# Designing a nanobody against RecX

The target is the regulatory protein RecX from Candidatus Levybacteria, possibly a single domain of it.

Target sequence: MKKKKLSREDLFEIYLNNILKFIGYRSRSEKEIIDRLRKKKIDEKMISEIMAKLQEWKFIDDIAFAKQWIESRVVNRHKSIRLVRLELLKKGIKKEIIDSLFENLSKESDVISIEAIIRKKIKRLNIQDRNDLQKLSRYLLGKGFDWETVKEAINKFRKDSIIDQ

Starting nanobody, numbered sequentially: QVQLAESGGGLVQAGGSLRLSCAASGRTEDLLVMGWFRQAPGKERDFVAGILWLNDWTYYADSVKGRFTITRDNYKNTLYLQMDSLKPEDTAVYYCKGRYRDYSRNRYDSVWGQGTLVTVSS

Here is the predicted structure of the unmutated complex.
């Protein structure tokens, strides 16, 4: 059992190095970093000093974080724009930043995402089967797409499947 | 665009040493931080050591502190990991990772090397 009292400088280095490890796994928003430090019962003055170093070293850039997050969640994972906007708000990204970034996305992004998902899923689903349709619909709604857009996309694919018969 | 290539892995007896290298090429002026991760069989990739590219601040996982040393050669854009007092539990595929600013896309990106196997026999 250690009885040696760590200096303030020792603690600063330990916590700074821990946060550098945290950032090393993936980009983090400013809020994520602050929340992590607060969970460790670090005094607020030391948190401010750590954040100042991270700012100086350019590890805090919520715009760059949000751009990377959008690509990962919308483009690569086909989440709806609405769901990803909520995720960014929860990550502490300012509304103005989110609005600016989504201004550059296509209005049809959700439709493209839904169609990509359906094309993959119908390889292993019977789109005419009621239970499979329910599973597909619940999956798409879980991705944050609205029901009317989901319904229209599913109906389009059901029509195309009948024609190909 | 930054590319990474690891080398220096191999078989070594417990208590021995190895030095891993990671050569960075491309737009290396955009690098912010580089580091080493490792993945043991059946486990997730774990952080090993990191170095801030512009000011050489180094930091380590507790399990390797005092045994491993991360360094770099600014001239060659090469990252090194000197591994001393190796133990069988250090056996893993070691990956180099770089984080850089992509100014054309105004975002951060990361790049991984393909990995180099280190085996420590008892």

The structures and all effects on binding described here were predicted by computer, not measured.

## CDR2 aromatics and CDR3 arginines

The first variant, W57Y in the binder's CDR2, was predicted to impair binding. In the parent (the best design so far), this tryptophan packed against target E13, L16 and W57 and hydrogen-bonded to target N17. Tyrosine offers a smaller aromatic surface, which may have covered the patch less well in these surroundings, but the variant could not be placed reliably on the target.

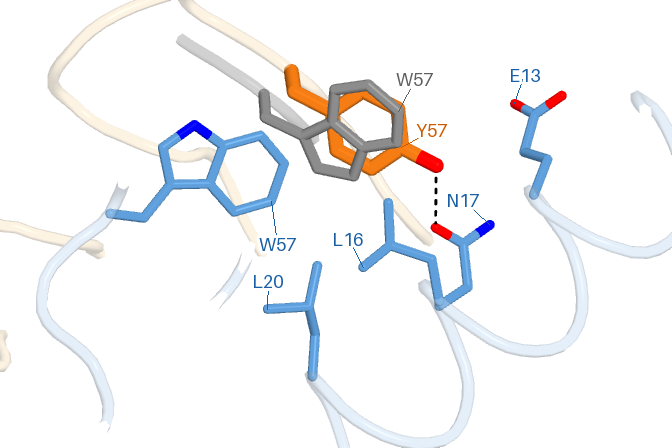
W57Y near target E13, L16, N17, L20 and W57, with the old side chain in gray, the new one in orange and target residues in blue. In every panel, a dashed line is a polar contact in that particular model; the text follows the consensus of the predictions, so the two can differ.

With T58V/Y59M/N106I/R107N, the modelled interface deteriorated. Binder T58 and N106 had only grazed the target, whereas Y59 had rested on target N17, L20 and K21, and R107 had lain against K67 and formed a salt bridge with E71. Losing the ring and the charge is a plausible cause, although no dependable complex emerged and the four mutations could not be separated.

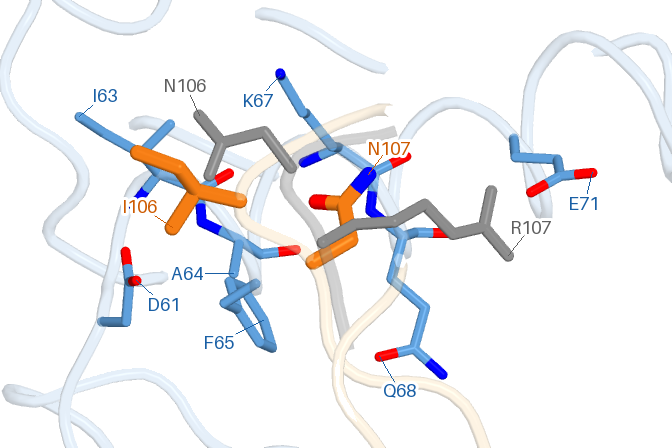
R107N and N106I, overlaid on the parent's pose, near target D61, I63, A64, K67 and E71.

R105L, in CDR3, was predicted to be deleterious. The arginine had made a backbone hydrogen bond to target K67 and a salt bridge with E71. Leucine can still bond through its backbone but cannot pair with a carboxylate. Its actual contacts were uncertain, because the binding mode was poorly defined.

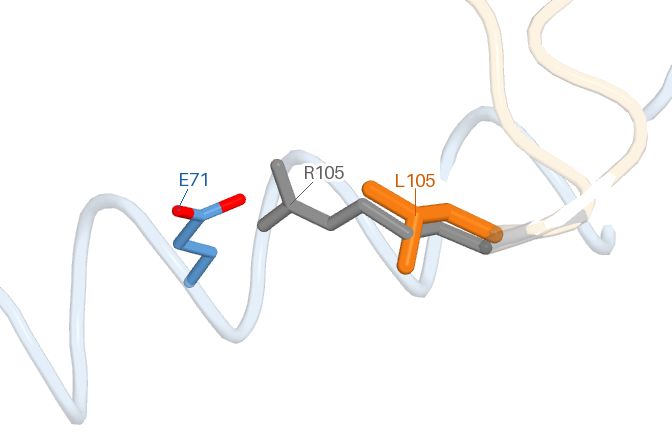
R105L shown with target E71.

## Position 52 and the CDR3 loop

L52V ranked lower than the parent. This CDR2 leucine sat on a hydrophobic patch formed by target L20, W57 and F59. Valine is one carbon shorter and may have left a gap with the neighbouring binder residues unchanged, though the prediction gave no trustworthy structure in which to check.

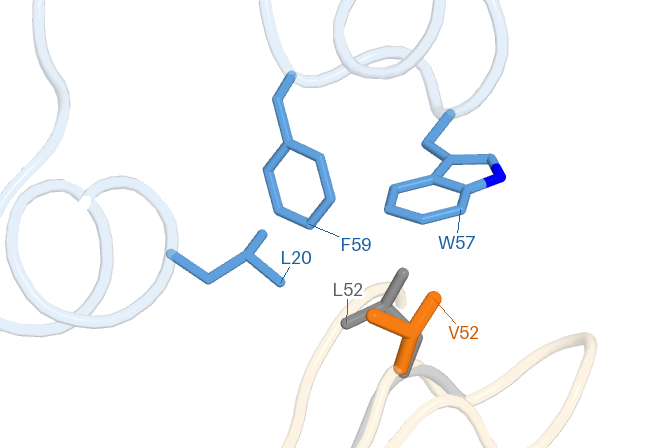
L52V, overlaid on the parent's pose, beside target L20, W57 and F59.

The L52I/R99S/R101K/Y108R variant was a poorer predicted binder. Besides reshaping position 52, it altered much of CDR3. In the parent, R99 hydrogen-bonded to target S27, R101 paired with D61, and Y108 packed on D61 and A64 while bonding to the backbone of K58. The variant found no convincing orientation, and any of these mutations could have been responsible.

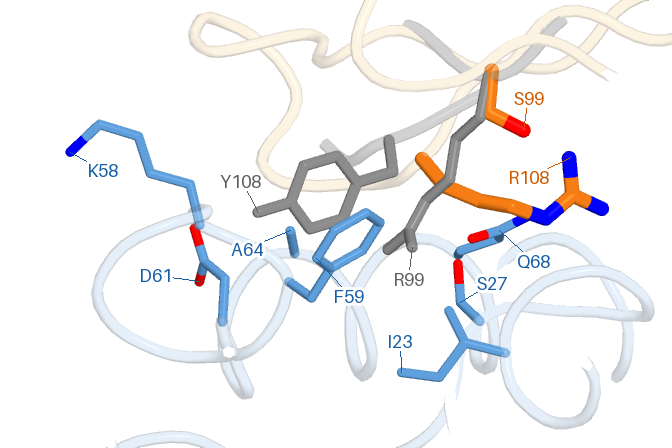
Y108R and R99S, overlaid on the parent's pose, near target I23, S27, K58, D61 and A64.

R105G was predicted to impair binding. Glycine removed the side chain that had paired with target E71, and its flexibility may also have loosened the backbone facing K67. As with leucine at this position, the complex was too uncertain to interpret.

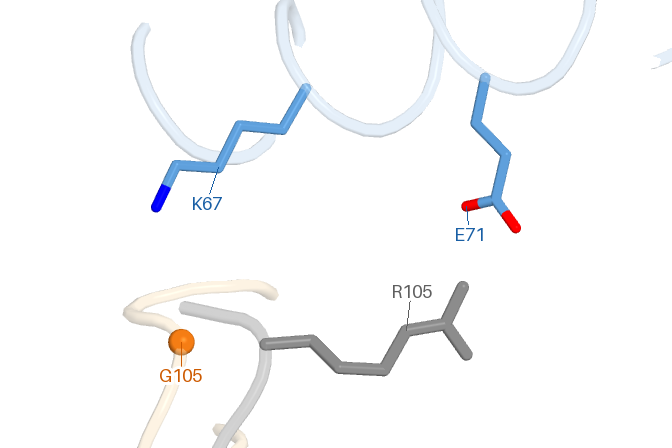
R105G shown with target K67 and E71.

Y108T also ranked lower. Threonine retains a hydroxyl group but holds it close to the main chain. It probably could neither reach the backbone of target K58 nor replace the ring lying on D61 and A64, although no reliable placement was obtained.

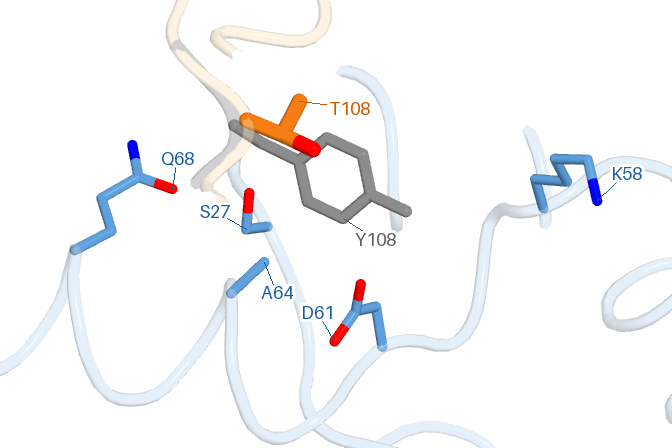
Y108T, overlaid on the parent's pose, near target S27, K58, D61, A64 and Q68.

## The aromatic contacts and their neighbours

Y59Q, in the binder's CDR2, was predicted to be deleterious. The tyrosine had lain across target N17, L20 and K21, where a flat ring can cover both a leucine and the nonpolar stem of a lysine. Flexible, polar glutamine is presumably less suited to that role. Its own position on the target remained unresolved.

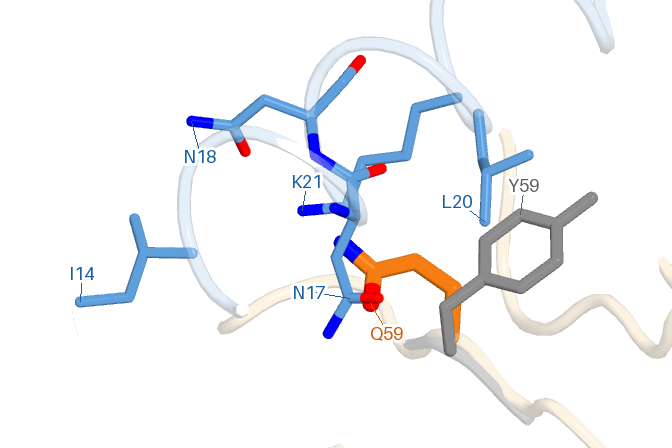
Y59Q, overlaid on the parent's pose, near target N17, L20 and K21.

The modelled interface deteriorated with R107S. Arginine had served two purposes here, packing along target K67 and presenting a positive charge to E71. Serine is short and neutral, so it would be expected to do neither, and the variant lacked a well-defined binding mode.

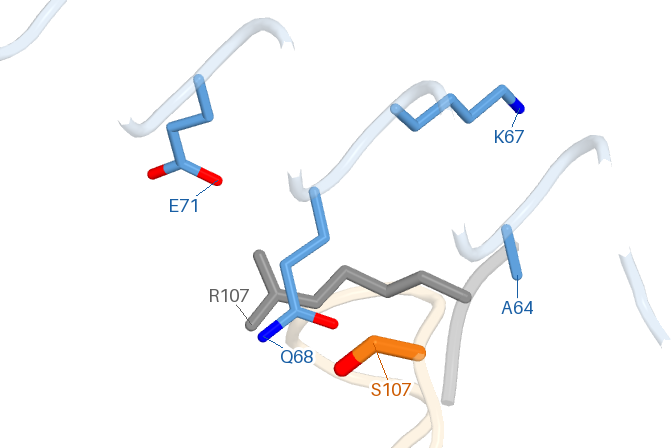
R107S near target A64, K67, Q68 and E71.

Y108W gave a poorer predicted binder, again without a credible complex. Tryptophan preserves aromatic character but is bulkier and has no hydroxyl to offer the backbone of target K58. Taken with the threonine result, this suggested that the site depended on both the shape of tyrosine and the position of its hydroxyl.

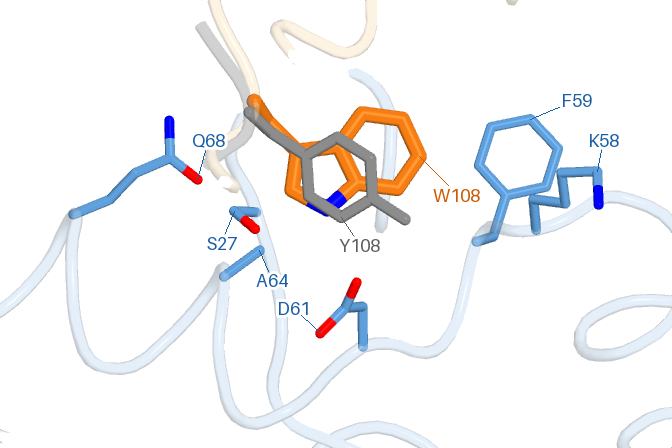
Y108W near target S27, K58, F59, D61, A64 and Q68.

V33L/L52V/L54K/W57Y was predicted to improve binding greatly and became the new parent. In CDR1, L33 packed on target F59 as valine had, now joined by binder L32. V52 still met target L20, W57 and F59. Binder Y57 gave up contact with E13 but packed on L16, N17, L20 and W57 and kept the hydrogen bond to N17. K54 only brushed target E56 and W57, where leucine had made no consistent contact. In CDR3, Y108 gained packing on target S27 and F65, while R99 lost its hydrogen bond to S27.

L52V and W57Y had each ranked lower alone, so their effects evidently depended on context. The larger residue at position 33 may have complemented the smaller ones at 52 and 57, but no variant isolated that effect, and the gain belongs to the set.

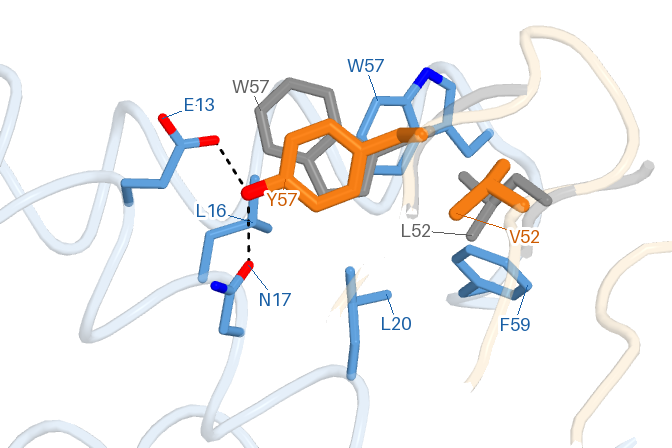
W57Y and L52V beside target E13, L16, N17, L20, W57 and F59.

## CDR3 along the target's K67 helix

R107Y ranked lower than the new parent. The tyrosine packed on target A64, K67 and Q68 and hydrogen-bonded to E71, but the salt bridge was gone. Nearby, binder R101 lost its packing on A64, and Y108 lost hydrogen bonds to the backbone of target F59 and D61. A neutral bond was apparently a poor exchange for the charge pair, and the ring may have disturbed the rest of the loop.

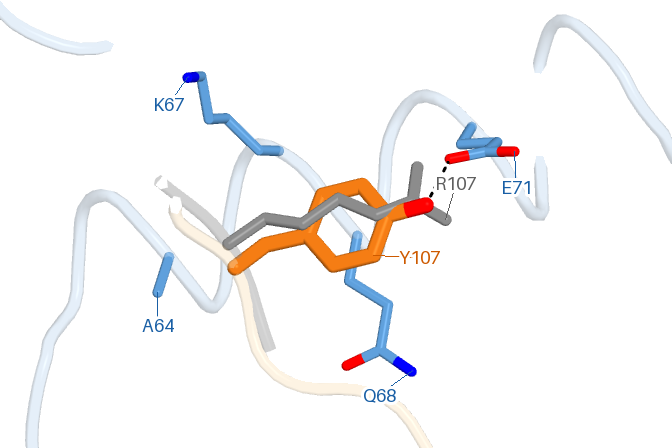
R107Y beside target A64, K67, Q68 and E71.

R105G, tested again in this background, was predicted to be deleterious. Here the arginine's steady contact was its backbone hydrogen bond to target K67, which glycine reduced to a glancing touch. Binder R101 no longer packed on A64, R107 no longer packed on K67, and Y108 lost its bond to the backbone of D61. These scattered losses suggested that residue 105 helped hold CDR3 in shape.

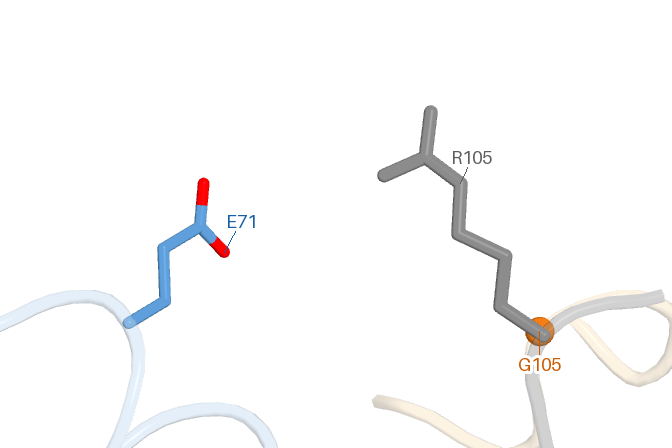
R105G shown with target E71.

With N55D/R105L/N106H/S110H, the modelled interface deteriorated despite some new contacts. D55 kept the asparagine's packing on target W57 and added a hydrogen bond to it. H110 packed on R26 and bonded to the backbone of S27, whereas serine had only skimmed Q68, and binder Y59 gained packing on K21. L105 preserved the backbone bond to K67, while H106 lost the asparagine's faint contacts. However, R101 left target A64, and Y108 left S27 and F65. Those losses may have outweighed the gains, though they could not be assigned to one mutation.

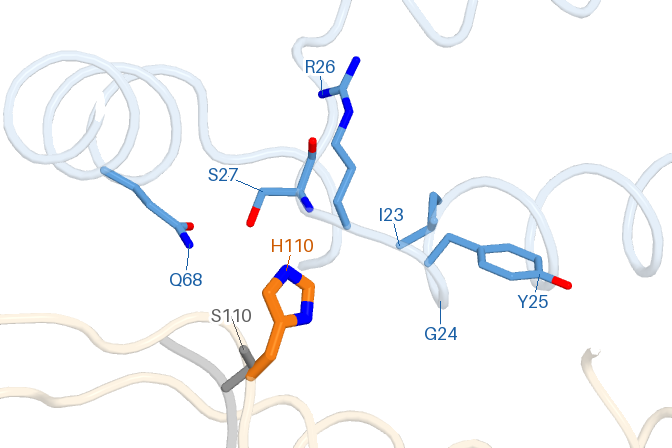
S110H near target I23, G24, Y25, R26, S27 and Q68.

## The hydrophobic patch and the interface rim

L33N/Y57F/Y59W/K97S was predicted to impair binding severely. It put a polar residue where L33 had packed on target F59, removed the Y57 hydroxyl that could bond to N17, and enlarged the ring lying on N17 and L20. It also removed the lysine that had hydrogen-bonded to the backbone of target G24 and Y25. With several anchors altered together and no dependable complex, their individual costs remained unknown.

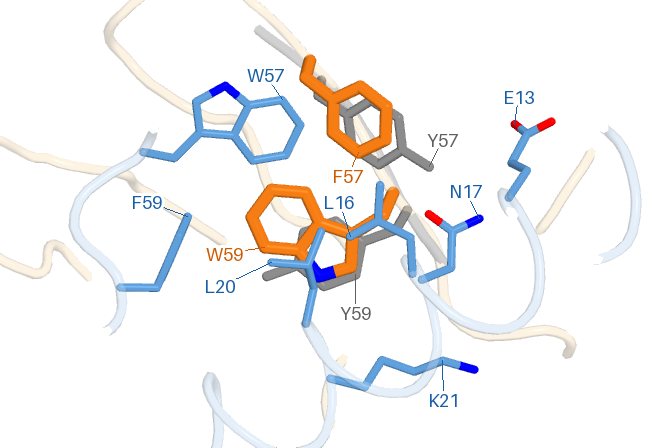
Y57F and Y59W near target L16, N17, L20, K21, W57 and F59.

S110E was predicted to be beneficial and was carried forward as the parent. Serine had made only marginal contact with target Q68, and glutamate lightly touched Y25, R26 and S27 as well. Elsewhere, binder L32 lost its packing on target F59. The contacts did not explain the improvement. A negative charge near R26 might have helped, but no salt bridge was seen.

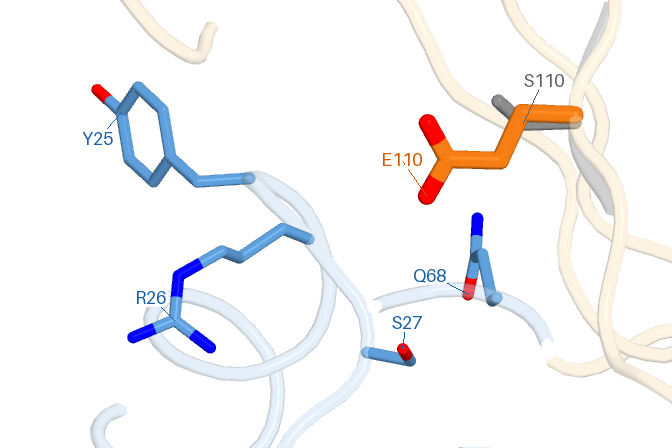
S110E near target Y25, R26, S27 and Q68.

V52A/N55A/Y57F/Y108T was a much poorer predicted binder. A52 still met target W57 and F59 but no longer reached L20, while A55 kept its packing on W57. F57 stayed on the hydrophobic patch but lost both packing and hydrogen bonding with N17. Y108 had packed on target S27, D61, A64, F65 and Q68 and bonded to the backbone of K58, F59, D61 and A64, yet T108 merely grazed A64 and Q68. Binder R101 also lost A64.

New contacts from binder Y59 to K21 and from the Y60 backbone to N17 did not compensate. Y108T probably contributed, since it had ranked lower alone in the starting design, but its share here was not isolated.

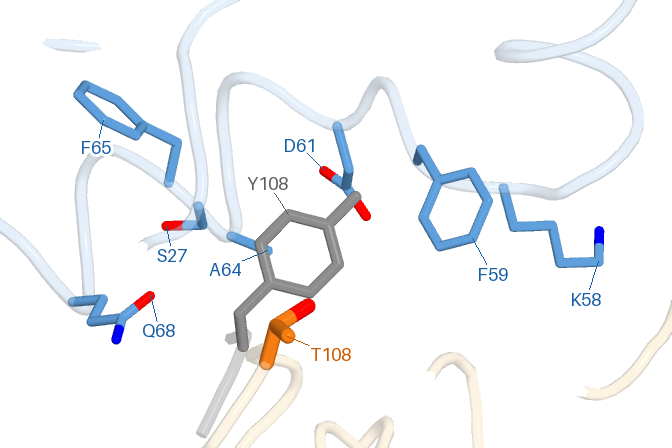
Y108T near target S27, K58, F59, D61, A64, F65 and Q68.

## The interface as a whole

The best design carried V33L/L52V/L54K/W57Y/S110E. It ranked far higher than the starting nanobody, and its interface was predicted with moderate confidence.

Final sequence: QVQLAESGGGLVQAGGSLRLSCAASGRTEDLLLMGWFRQAPGKERDFVAGIVWKNDYTYYADSVKGRFTITRDNYKNTLYLQMDSLKPEDTAVYYCKGRYRDYSRNRYDEVWGQGTLVTVSS

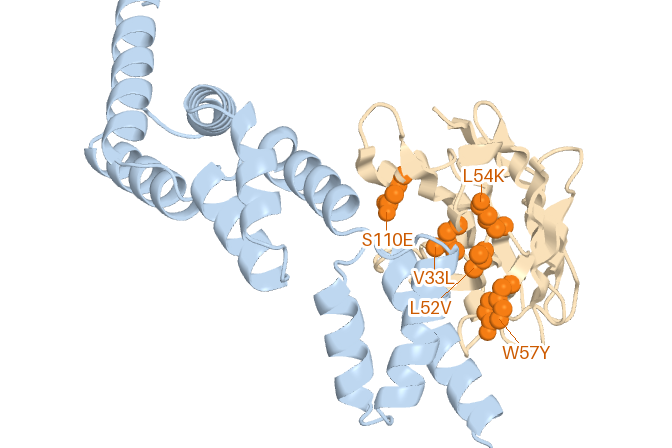
The final complex, with the target in pale blue, the binder in pale orange and side chains that differ from the start as orange spheres.

On the patch formed by target L16, L20, W57 and F59, the predictions favored hydrophobic side chains that fit as a group. Binder L33, V52 and Y57 were favored in combination, together with K54 at the edge, although V52 and Y57 were each unfavorable alone. Y57 also supplied a hydrogen bond to target N17, and tyrosine was preferred at binder position 59, over N17 and L20.

Around target G24 and Y25, framework residues F37 and F47 provided aromatic packing, and K97 bonded to the target backbone. R99 lay against target I23, R26 and S27. None of these binder positions was mutated alone, so their importance is inferred from their contacts.

In CDR3, the predictions favored tyrosine at 108, whose ring and hydrogen bonds engaged the target from K58 to Q68. They also favored arginines at 105 and 107 beside target K67 and E71, with R101 retained opposite D61. Glutamate at 110 was preferred to serine, for reasons that remained unclear.

The changes to avoid, on these predictions, are replacing Y108 with either a smaller or a larger residue, removing the arginine at 105 or 107, and shrinking a single residue on the hydrophobic patch without regard to its neighbours. New contacts at the rim did not make up for variants that also loosened the hold of Y108.